# Designing an antibody Fv against a DUF7700 domain-containing protein

The target is a DUF7700 domain-containing protein from Poribacteria bacterium.

Target (residues unprefixed): MAEITISAGGLEFRVEYRTFGGDRGPAVRVFGNVDGQDTQILRFDCFDHTPHYHYDPTGMDAYHFMDRAVTPDVVAYSLAQLRDNTKAMVKAAGYPDLASSVDGEAVANSIGDIRAAMEGAAAEAGAQ

Starting Fv (heavy chain H: and light chain L:, each numbered sequentially): VH: QVQLQQWGAGLLKPSETLSLTCGVYGETLKEKLWSWVRQPPGKRLEWIGEIFSNGFENYHPSLKSRVTISLDMSKNQFSLNLTSVTAADTAVYFCARYTFGRDEGLDPWGQGTLVTVSS VL: DIQMTQSPSFVSASVGDRVTITCRASQGVDDQLAWYQQKPGKAPKLVIYAASNLASGVPSRFSGSGSGTEFTLTISSLQPEDFATYYCQHSYGNWSFGQGTKLEIK

Backbone model:
Amino acid sequence: MAEITISAGGLEFRVEYRTFGGDRGPAVRVFGNVDGQDTQILRFDCFDHTPHYHYDPTGMDAYHFMDRAVTPDVVAYSLAQLRDNTKAMVKAAGYPDLASSVDGEAVANSIGDIRAAMEGAAAEAGAQ
Amino acid sequence: QVQLQQWGAGLLKPSETLSLTCGVYGETLKEKLWSWVRQPPGKRLEWIGEIFSNGFENYHPSLKSRVTISLDMSKNQFSLNLTSVTAADTAVYFCARYTFGRDEGLDPWGQGTLVTVSS
Amino acid sequence: DIQMTQSPSFVSASVGDRVTITCRASQGVDDQLAWYQQKPGKAPKLVIYAASNLASGVPSRFSGSGSGTEFTLTISSLQPEDFATYYCQHSYGNWSFGQGTKLEIK
């Protein structure tokens, strides 16, 4: 499945459909330039059974599960977090200099494109 | 520091049910994939299946009809049942934890239990 | 079913040598590949996760690389405790392990 990249607010949002063991779902990886290096800052894995997200997945790799009993639409939840909190999440992931350059309003304005990419990835996976 | 300890009967006759238990020490069962893996003598590791605290289960297709993995949250244990065993089920059986965070993989593992199915 | 094939099956090497072990997947597994070390009579130990990340407590002489279908594990300067069997494992679909590479002292 092809990766779709959306650039916004000084970040790249790379959307794909992931397979993991007996689980699957759309995912969005958030990348930024850290000292000239293309660095993964956040990852949201909107899996069917074990949905979760990561702060700093190639470094400290802190993760949190999204409980579908409380949050049944994990894609909408993840996109709301990116819409409202991307700058804060980049800082919490351990990249305060990158966070200072994030344009949160530009990210918020691009959520529709990111959603369309995630929904398209899920539809393409289901049509196979 | 998380440790896994496993126990259960190591000698079975054909057609019996293999039953092993893994006790988890140092953390709760929540929000991890709890897995069983086996290794026949002199052969590669074979993944059997996994369970998550929300009830998600996934099993190797070749074993799915005979295998059940269960959680006991009150005892902080998980178990493996494999029915209708044959000599082909002789192996060292390991329990293991999978986490999605740092050290994303099977770590730690139980000490292993040799299960021998005699004829 | 995704098959994992390791090469070589055996390595005979001396302390201080550099060793590289290869793992190939029958189809793409992205970066969803781990490496394990197993000594006789013991449970496996995680060495590398997500193709290239060093697991906690593992010495920096171990490194991993690759994505898609081809992966390598490198030990830059062998130590006596590194003689073991090494397995790759993917988590892309239902998990499976490679057949192993036995690293023996020369």
């Amino acid at each position: 499945m092809a990766e779709i990249t959306i650039s916004a607010g000084g970040l790249e949002f790379r959307v794909e459909y992931r397979t993991f063991g007996g689980d699957r779902g759309p995912a969005v990886r958030v990348f930024g330039n850290v000292d000239g290096q293309d660095t993964q800052i956040l990852r949201f894995d909107c899996f069917d059974h074990t949905p979760h997200y990561h702060y700093d997945p190639t470094g400290m790799d802190a993760y949190h599960f999204m409980d579908r009993a409380v949050t049944p639409d994990v894609v909408a939840y993840s996109l709301a977090q990116l819409r409202d909190n991307t700058k804060a999440m980049v800082k919490a992931a351990g990249y305060p200099d990158l966070a200072s350059s994030v344009d949160g309003e530009a990210v918020a304005n691009s959520i529709g494109d990111i959603r369309a990419a995630m929904e398209g990835a899920a539809a393409e996976a289901g049509a196979q | 520091q998380v440790q896994l300890q496993q126990w259960g009967a190591g000698l079975l006759k054909p057609s019996e049910t293999l039953s092993l238990t893994c006790g988890v020490y140092g953390e709760t069962l929540k929000e991890k994939l709890w897995s069983w893996v086996r290794q026949p003598p002199g052969k590669r590791l074979e993944w059997i299946g996994e369970i998550f605290s929300n009830g998600f289960e996934n099993y190797h297709p070749s074993l799915k009809s005979r295998v059940t993995i269960s959680l006991d949250m009150s005892k902080n244990q998980f178990s493996l049942n494999l029915t209708s065993v044959t000599a082909a089920d002789t192996a060292v059986y390991f329990c293991a934890r999978y986490t999605f965070g740092r050290d994303e993989g099977l770590d730690p593992w139980g000490q292993g239990t040799l299960v021998t199915v005699s004829s | 079913d995704i098959q994992m094939t390791q090469s070589p099956s055996f390595v005979s090497a001396s302390v201080g040598d550099r060793v590289t072990i290869t793992c190939r997947a029958s189809q793409g597994v992205d970066d969803q590949l781990a490496w394990y070390q197993q000594k006789p009579g013991k449970a496996p130990k995680l060495v590398i996760y997500a193709a290239s990340n060093l697991a906690s407590g593992v010495p920096s002489r171990f490194s991993g690389s690759g994505s898609g279908t081809e992966f390598t594990l490198t030990i830059s300067s062998l130590q006596p405790e590194d003689f073991a069997t090494y397995y790759c494992q993917h988590s892309y679909g239902n998990w499976s392990f490679g057949q192993g590479t036995k690293l023996e002292i020369k």

Every structure and binding outcome here comes from computation, not experiment.

## Step 1

What happens with F to L at position H:52 and Y to H at position L:49?

Result: The pair is predicted to impair binding. In CDR-H2, the H:F52 ring lies against target T50 and F65, while leucine only grazes H49 and T50. H:F100 also loses its backbone hydrogen bond to H54. Framework position L:49 has no steady contact either way, so lost ring packing is the likelier cause.

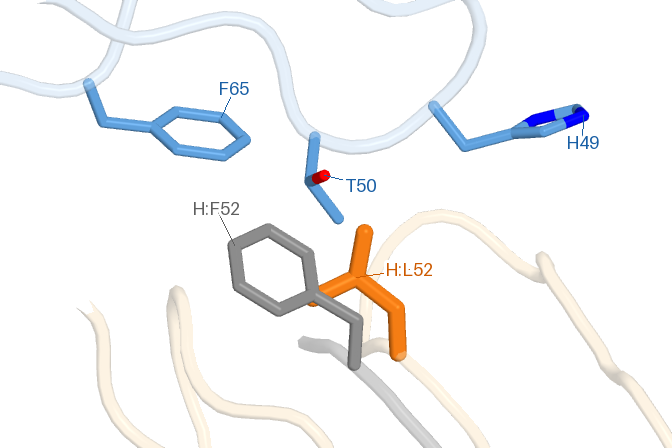
F to L at position H:52 near H49, T50 and F65, with old side chains gray, new ones orange and target residues blue. Here and below, any dashes link polar atoms that lie close in one sampled model; the text goes by what most predictions agree on, which may be fewer bonds.

## Step 2

How do F to I at position H:52, F to Q at position H:100 and G to S at position L:93 fare?

Result: They are predicted to diminish binding. In CDR-H3, H:F100 touches F20, T50, H52, Y63 and F65, a largely aromatic patch suited to a ring. Glutamine keeps only F20 and Y63. H:I52 misses F65, and L:S93 loses the backbone hydrogen bond to G21.

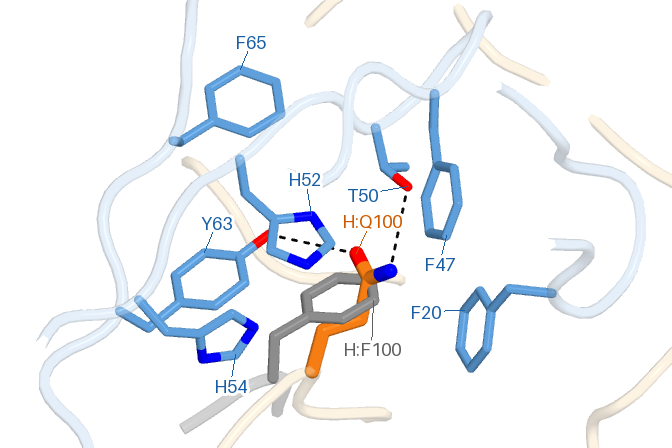
F to Q at position H:100, with target F20, T50, H52, Y63 and F65.

## Step 3

What about N to S at position H:58 and G to L at position L:93?

Result: This combination is predicted to be harmless, without a gain, so the parent stays. Packing against G22 fades and the L:93 bond to G21 disappears. A new backbone hydrogen bond from L:Y92 to T19 may compensate.

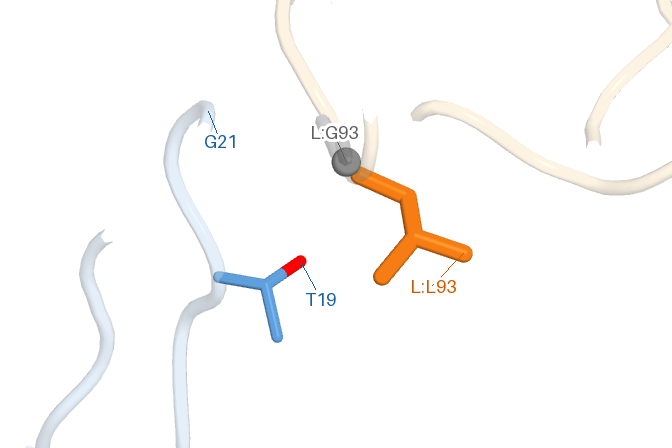
G to L at position L:93, with target T19 and G21.

## Step 4

What follows from F to W at position H:56, Y to F at position H:98 and E to R at position H:104?

Result: The set is predicted to boost binding and becomes the parent. The larger H:W56 ring keeps G22 and H49, reaches D23 and T50, and hydrogen-bonds to H49. H:F98 still meets F20. The charge reversal at H:104 trades a salt bridge with R43 for one with D61 and adds F20 packing, though a like charge remains nearby, now R43. No substitution can be credited alone.

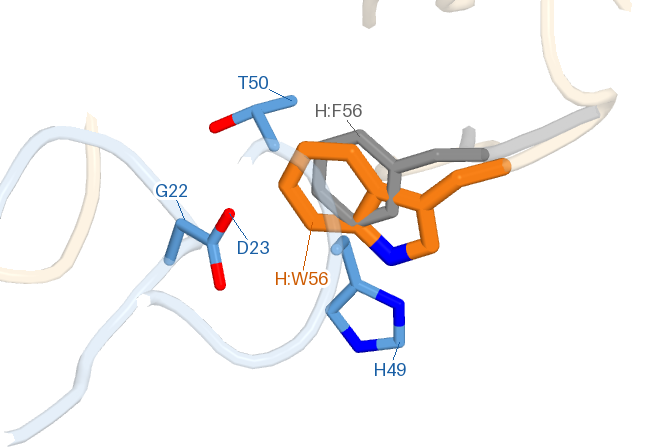
F to W at position H:56, with target G22, D23, H49 and T50.

## Step 5

What comes of E to D at position H:31, Q to E at position L:32, S to F at position L:91 and G to D at position L:93?

Result: Predicted binding is about unchanged, and the parent stays. L:E32 trades a hydrogen bond to the T19 backbone for a salt bridge with R18. L:F91 gains F20 packing, L:D93 bonds to the backbone of G22 instead of G21, and H:D31 keeps F65. Added contacts need not add up to a gain.

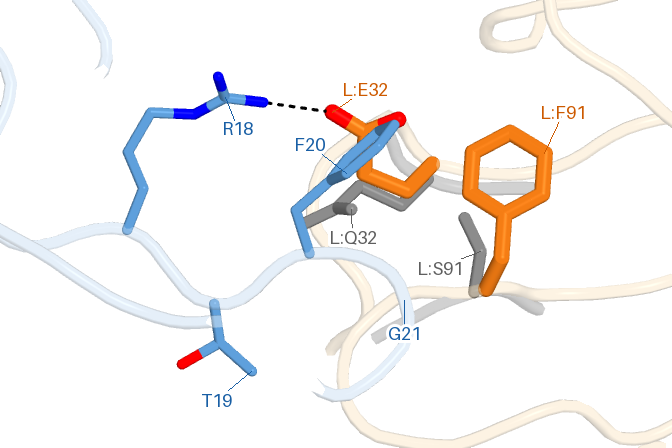
Q to E at position L:32 and S to F at position L:91, with target R18, T19, F20 and G21.

## Step 6

How does the design respond to E to D at position H:31, K to Y at position H:32, S to N at position H:53 and S to N at position L:91?

Result: These substitutions are predicted to be helpful and are carried forward. Contacts do not explain why: H:31 still touches F65, H:32 still skims Y63, H:53 makes no steady contact, and L:91 keeps its backbone bond to G21. Another G21 bond merely shifts from L:G93 to L:Y92.

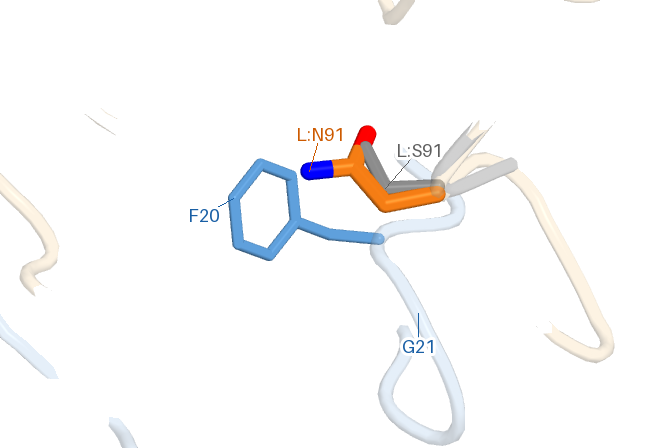
S to N at position L:91, with target F20 and G21.

## Step 7

What do N to D at position H:58, G to D at position H:101 and R to S at position H:102 do?

Result: Together they are predicted to be harmful. H:R102 reaches the G59 backbone and M60, whereas the short serine bonds to P57 and D61. H:D101 presses against Y63 and the similarly acidic D61, and H:58 still only brushes G22. H:D103 gains salt bridges with R18 and R43, but H:R104 leaves F20, suggesting an unfavorable CDR-H3 rearrangement.

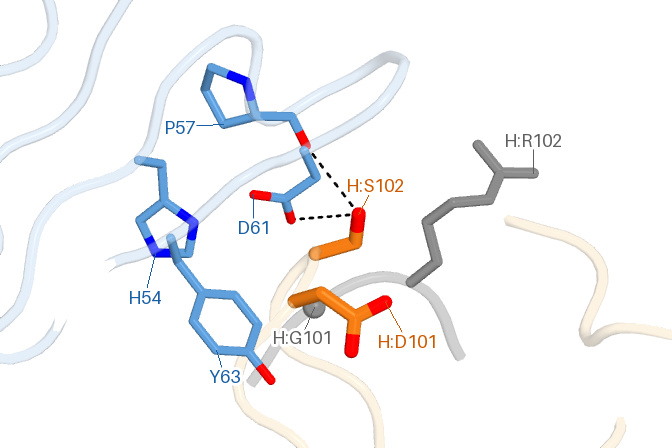
R to S at position H:102 and G to D at position H:101, with the parent laid onto the new pose near target P57, D61 and Y63.

## Step 8

What is the effect of F to L at position H:52, N to Y at position H:54 and R to F at position H:102?

Result: The trio is predicted to impair binding severely, and no reliable pose emerges. The parent's H:N54 and H:R102 hydrogen-bond to the backbones of H49 and G59, while H:F52 covers T50 and F65. Disturbing these together may be too much, but the new contacts are unknown.

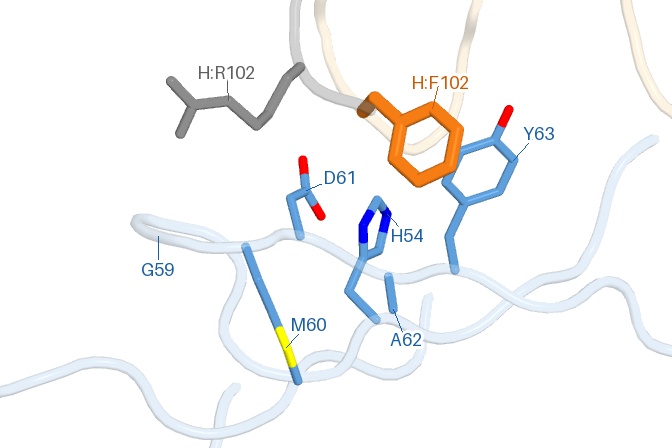
R to F at position H:102, laid onto the parent's pose near target G59, M60 and D61.

## Step 9

What if F to L at position H:52 and R to F at position H:102 come with G to A at position L:93?

Result: Again, the substitutions are predicted to diminish binding sharply. H:L52 keeps T50 and F65 here, and L:93 remains marginal. H:F102 rests along P57, T58, G59 and D61, but its side chain cannot hydrogen-bond to G59. This acidic loop probably suits arginine better than a nonpolar ring.

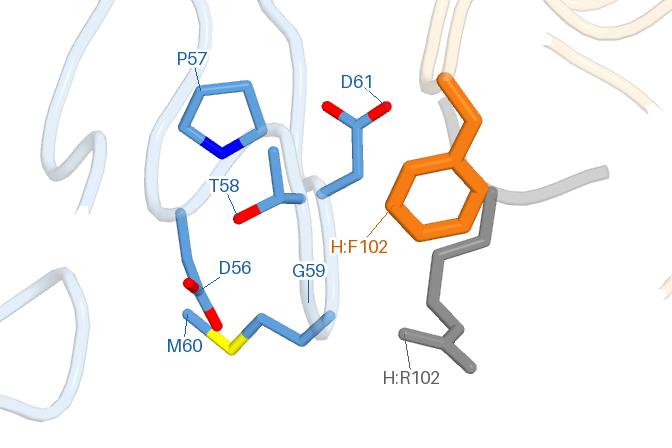
R to F at position H:102, with the parent laid onto the new pose near target P57, T58, G59 and D61.

## Step 10

How do F to K at position H:98 and Y to S at position L:92 compare with the parent?

Result: They are predicted to be very harmful. H:K98 still touches F20 but brings a charge to a hydrophobic contact. In CDR-L3, serine gives up most of tyrosine's T19 packing and the backbone bond to G21. The salt bridge from H:R104 to D61 also goes.

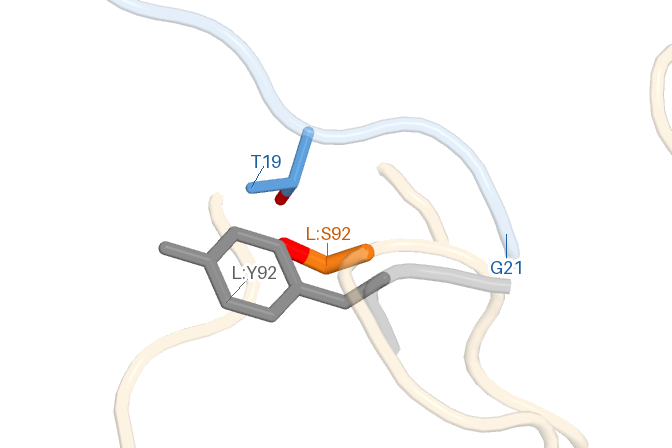
Y to S at position L:92, with target T19 and G21.

## Step 11

What about F to Y at position H:52 and Y to F at position L:92?

Result: Adding one hydroxyl and removing another is predicted to impair binding. H:Y52 retains T50 and F65, but L:F92 hardly reaches T19 and loses the G21 bond. L:W95 also leaves G21, so a loosened CDR-L3 may be responsible.

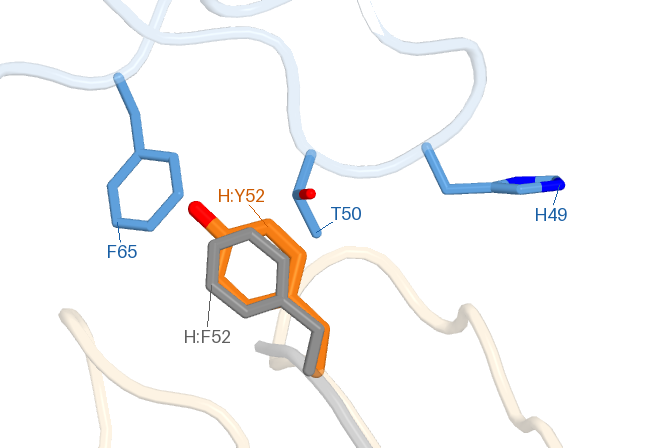
F to Y at position H:52, with target H49, T50 and F65.

## Step 12

What happens with T to N at position H:99 and W to P at position L:95?

Result: The pair is predicted to improve binding and gives the new parent. Neither new residue steadily touches the target, so the H:T99 hydrogen bond to Y63 and the L:W95 packing against G21 vanish. A G21 backbone bond returns from L:Y92 to L:G93. Contacts do not explain the gain, though proline may stiffen CDR-L3 usefully.

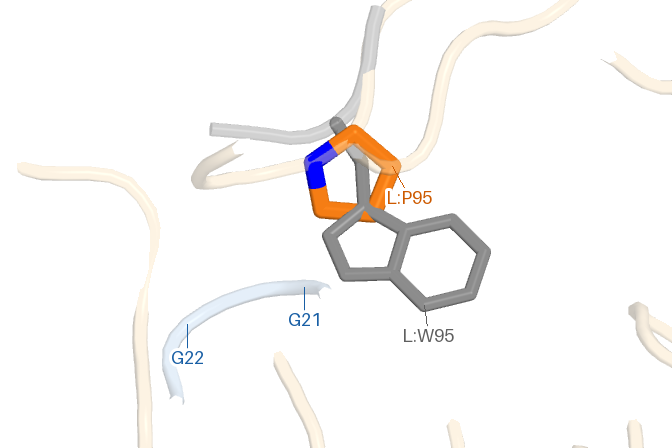
W to P at position L:95, with target G21 and G22.

## Step 13

What follows from N to D at position H:54, F to I at position H:100, Y to V at position L:92 and G to R at position L:93?

Result: The set is predicted to diminish binding greatly, with no trustworthy pose to inspect. It removes the rings that meet the aromatic patch and T19, and puts charges at positions that bond to the H49 and G21 backbones. Any of these could contribute.

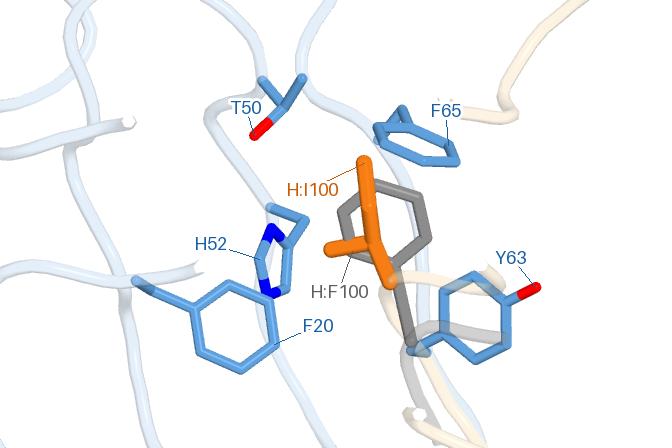
F to I at position H:100, with target F20, T50, H52, Y63 and F65.

## Step 14

How do Y to M at position H:32, G to Y at position H:101, R to T at position H:104 and Y to F at position L:92 fare?

Result: This variant is predicted to impair binding. H:Y101 gains H52 and Y63, but H:F100 loses Y63 and F65, as if displaced by the new ring. H:T104 reaches neither F20 nor D61, and H:R102 loses its G59 bond. Contacts at H:32 and L:92 are unchanged.

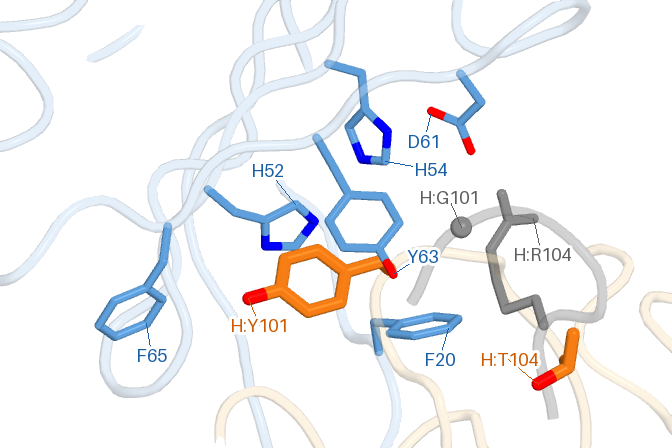
G to Y at position H:101 and R to T at position H:104, with target F20, H52, D61, Y63 and F65.

## Step 15

What comes of G to D at position H:101 and Y to K at position L:92?

Result: The pair is predicted to be harmful. L:K92 keeps T19, but H:D101 puts a negative charge beside D61, and H:R104 loses both D61 and F20. A new salt bridge from H:D103 to R18 apparently cannot compensate.

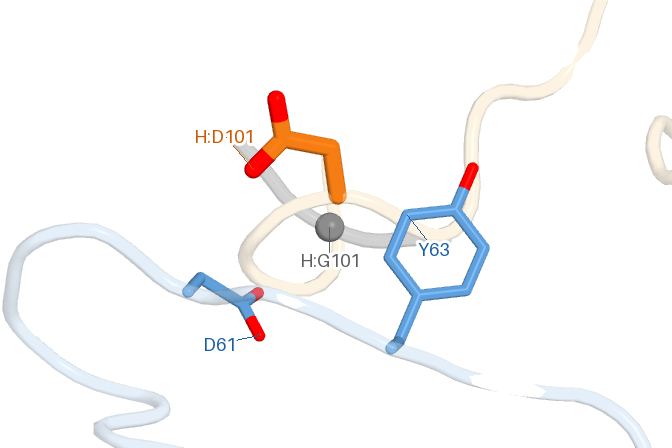
G to D at position H:101, with target D61 and Y63.

## Step 16

What do G to S at position H:101, R to K at position H:104 and N to L at position L:91 do?

Result: They are predicted to diminish binding. H:S101 gains Y63 and L:L91 gains F20, but H:F100 loses F20 and L:G93 its G21 bond. Despite its charge, H:K104 makes no steady contact, suggesting that arginine's reach and flat guanidinium group matter.

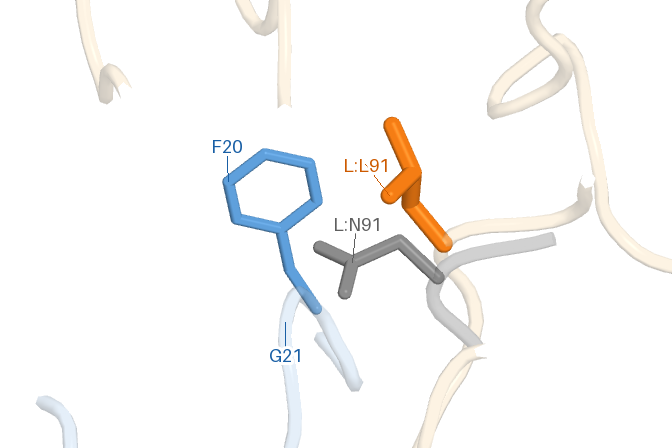
N to L at position L:91, with target F20 and G21.

## The final design

The best design comes from step 12 and carries the substitutions of steps 4, 6 and 12. Its modelled interface is confident, and it is predicted to bind far better than the starting Fv.

Final Fv: VH: QVQLQQWGAGLLKPSETLSLTCGVYGETLKDYLWSWVRQPPGKRLEWIGEIFNNGWENYHPSLKSRVTISLDMSKNQFSLNLTSVTAADTAVYFCARFNFGRDRGLDPWGQGTLVTVSS VL: DIQMTQSPSFVSASVGDRVTITCRASQGVDDQLAWYQQKPGKAPKLVIYAASNLASGVPSRFSGSGSGTEFTLTISSLQPEDFATYYCQHNYGNPSFGQGTKLEIK

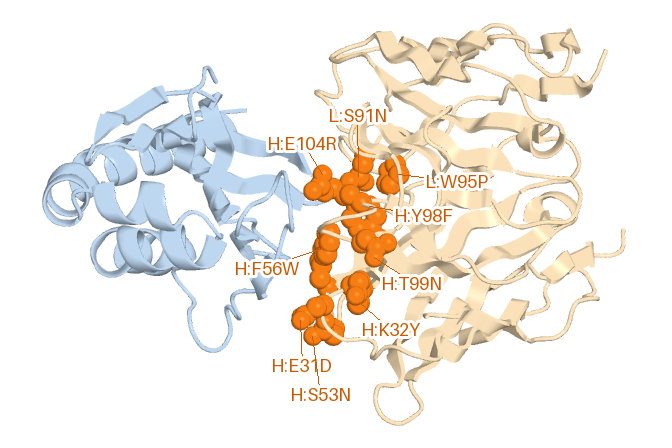
The final complex, with the target pale blue, the binder pale orange and side chains that differ from the start as orange spheres.

## What this target wants

The predictions favor aromatic rings over the target's strands: H:F100 against F20, T50, H52, Y63 and F65, H:F52 against T50 and F65, H:F98 against F20, and L:Y92 against T19. They also favor the broad H:W56 ring across G22, D23, H49 and T50.

Around these, they favor polar partners: H:N54 for the H49 backbone, L:Q32 for the T19 backbone, H:R102 for the G59 backbone and H:R104 for D61. The CDR-L3 backbone bonds to G21, and L:91 and L:93 tolerate some variation.

They disfavor replacing H:F52, H:F100, L:Y92 or either arginine, putting a charge at H:98, and adding a side chain at H:G101, which probably needs to stay small. Because substitutions always come in groups here, each single-position preference is an inference.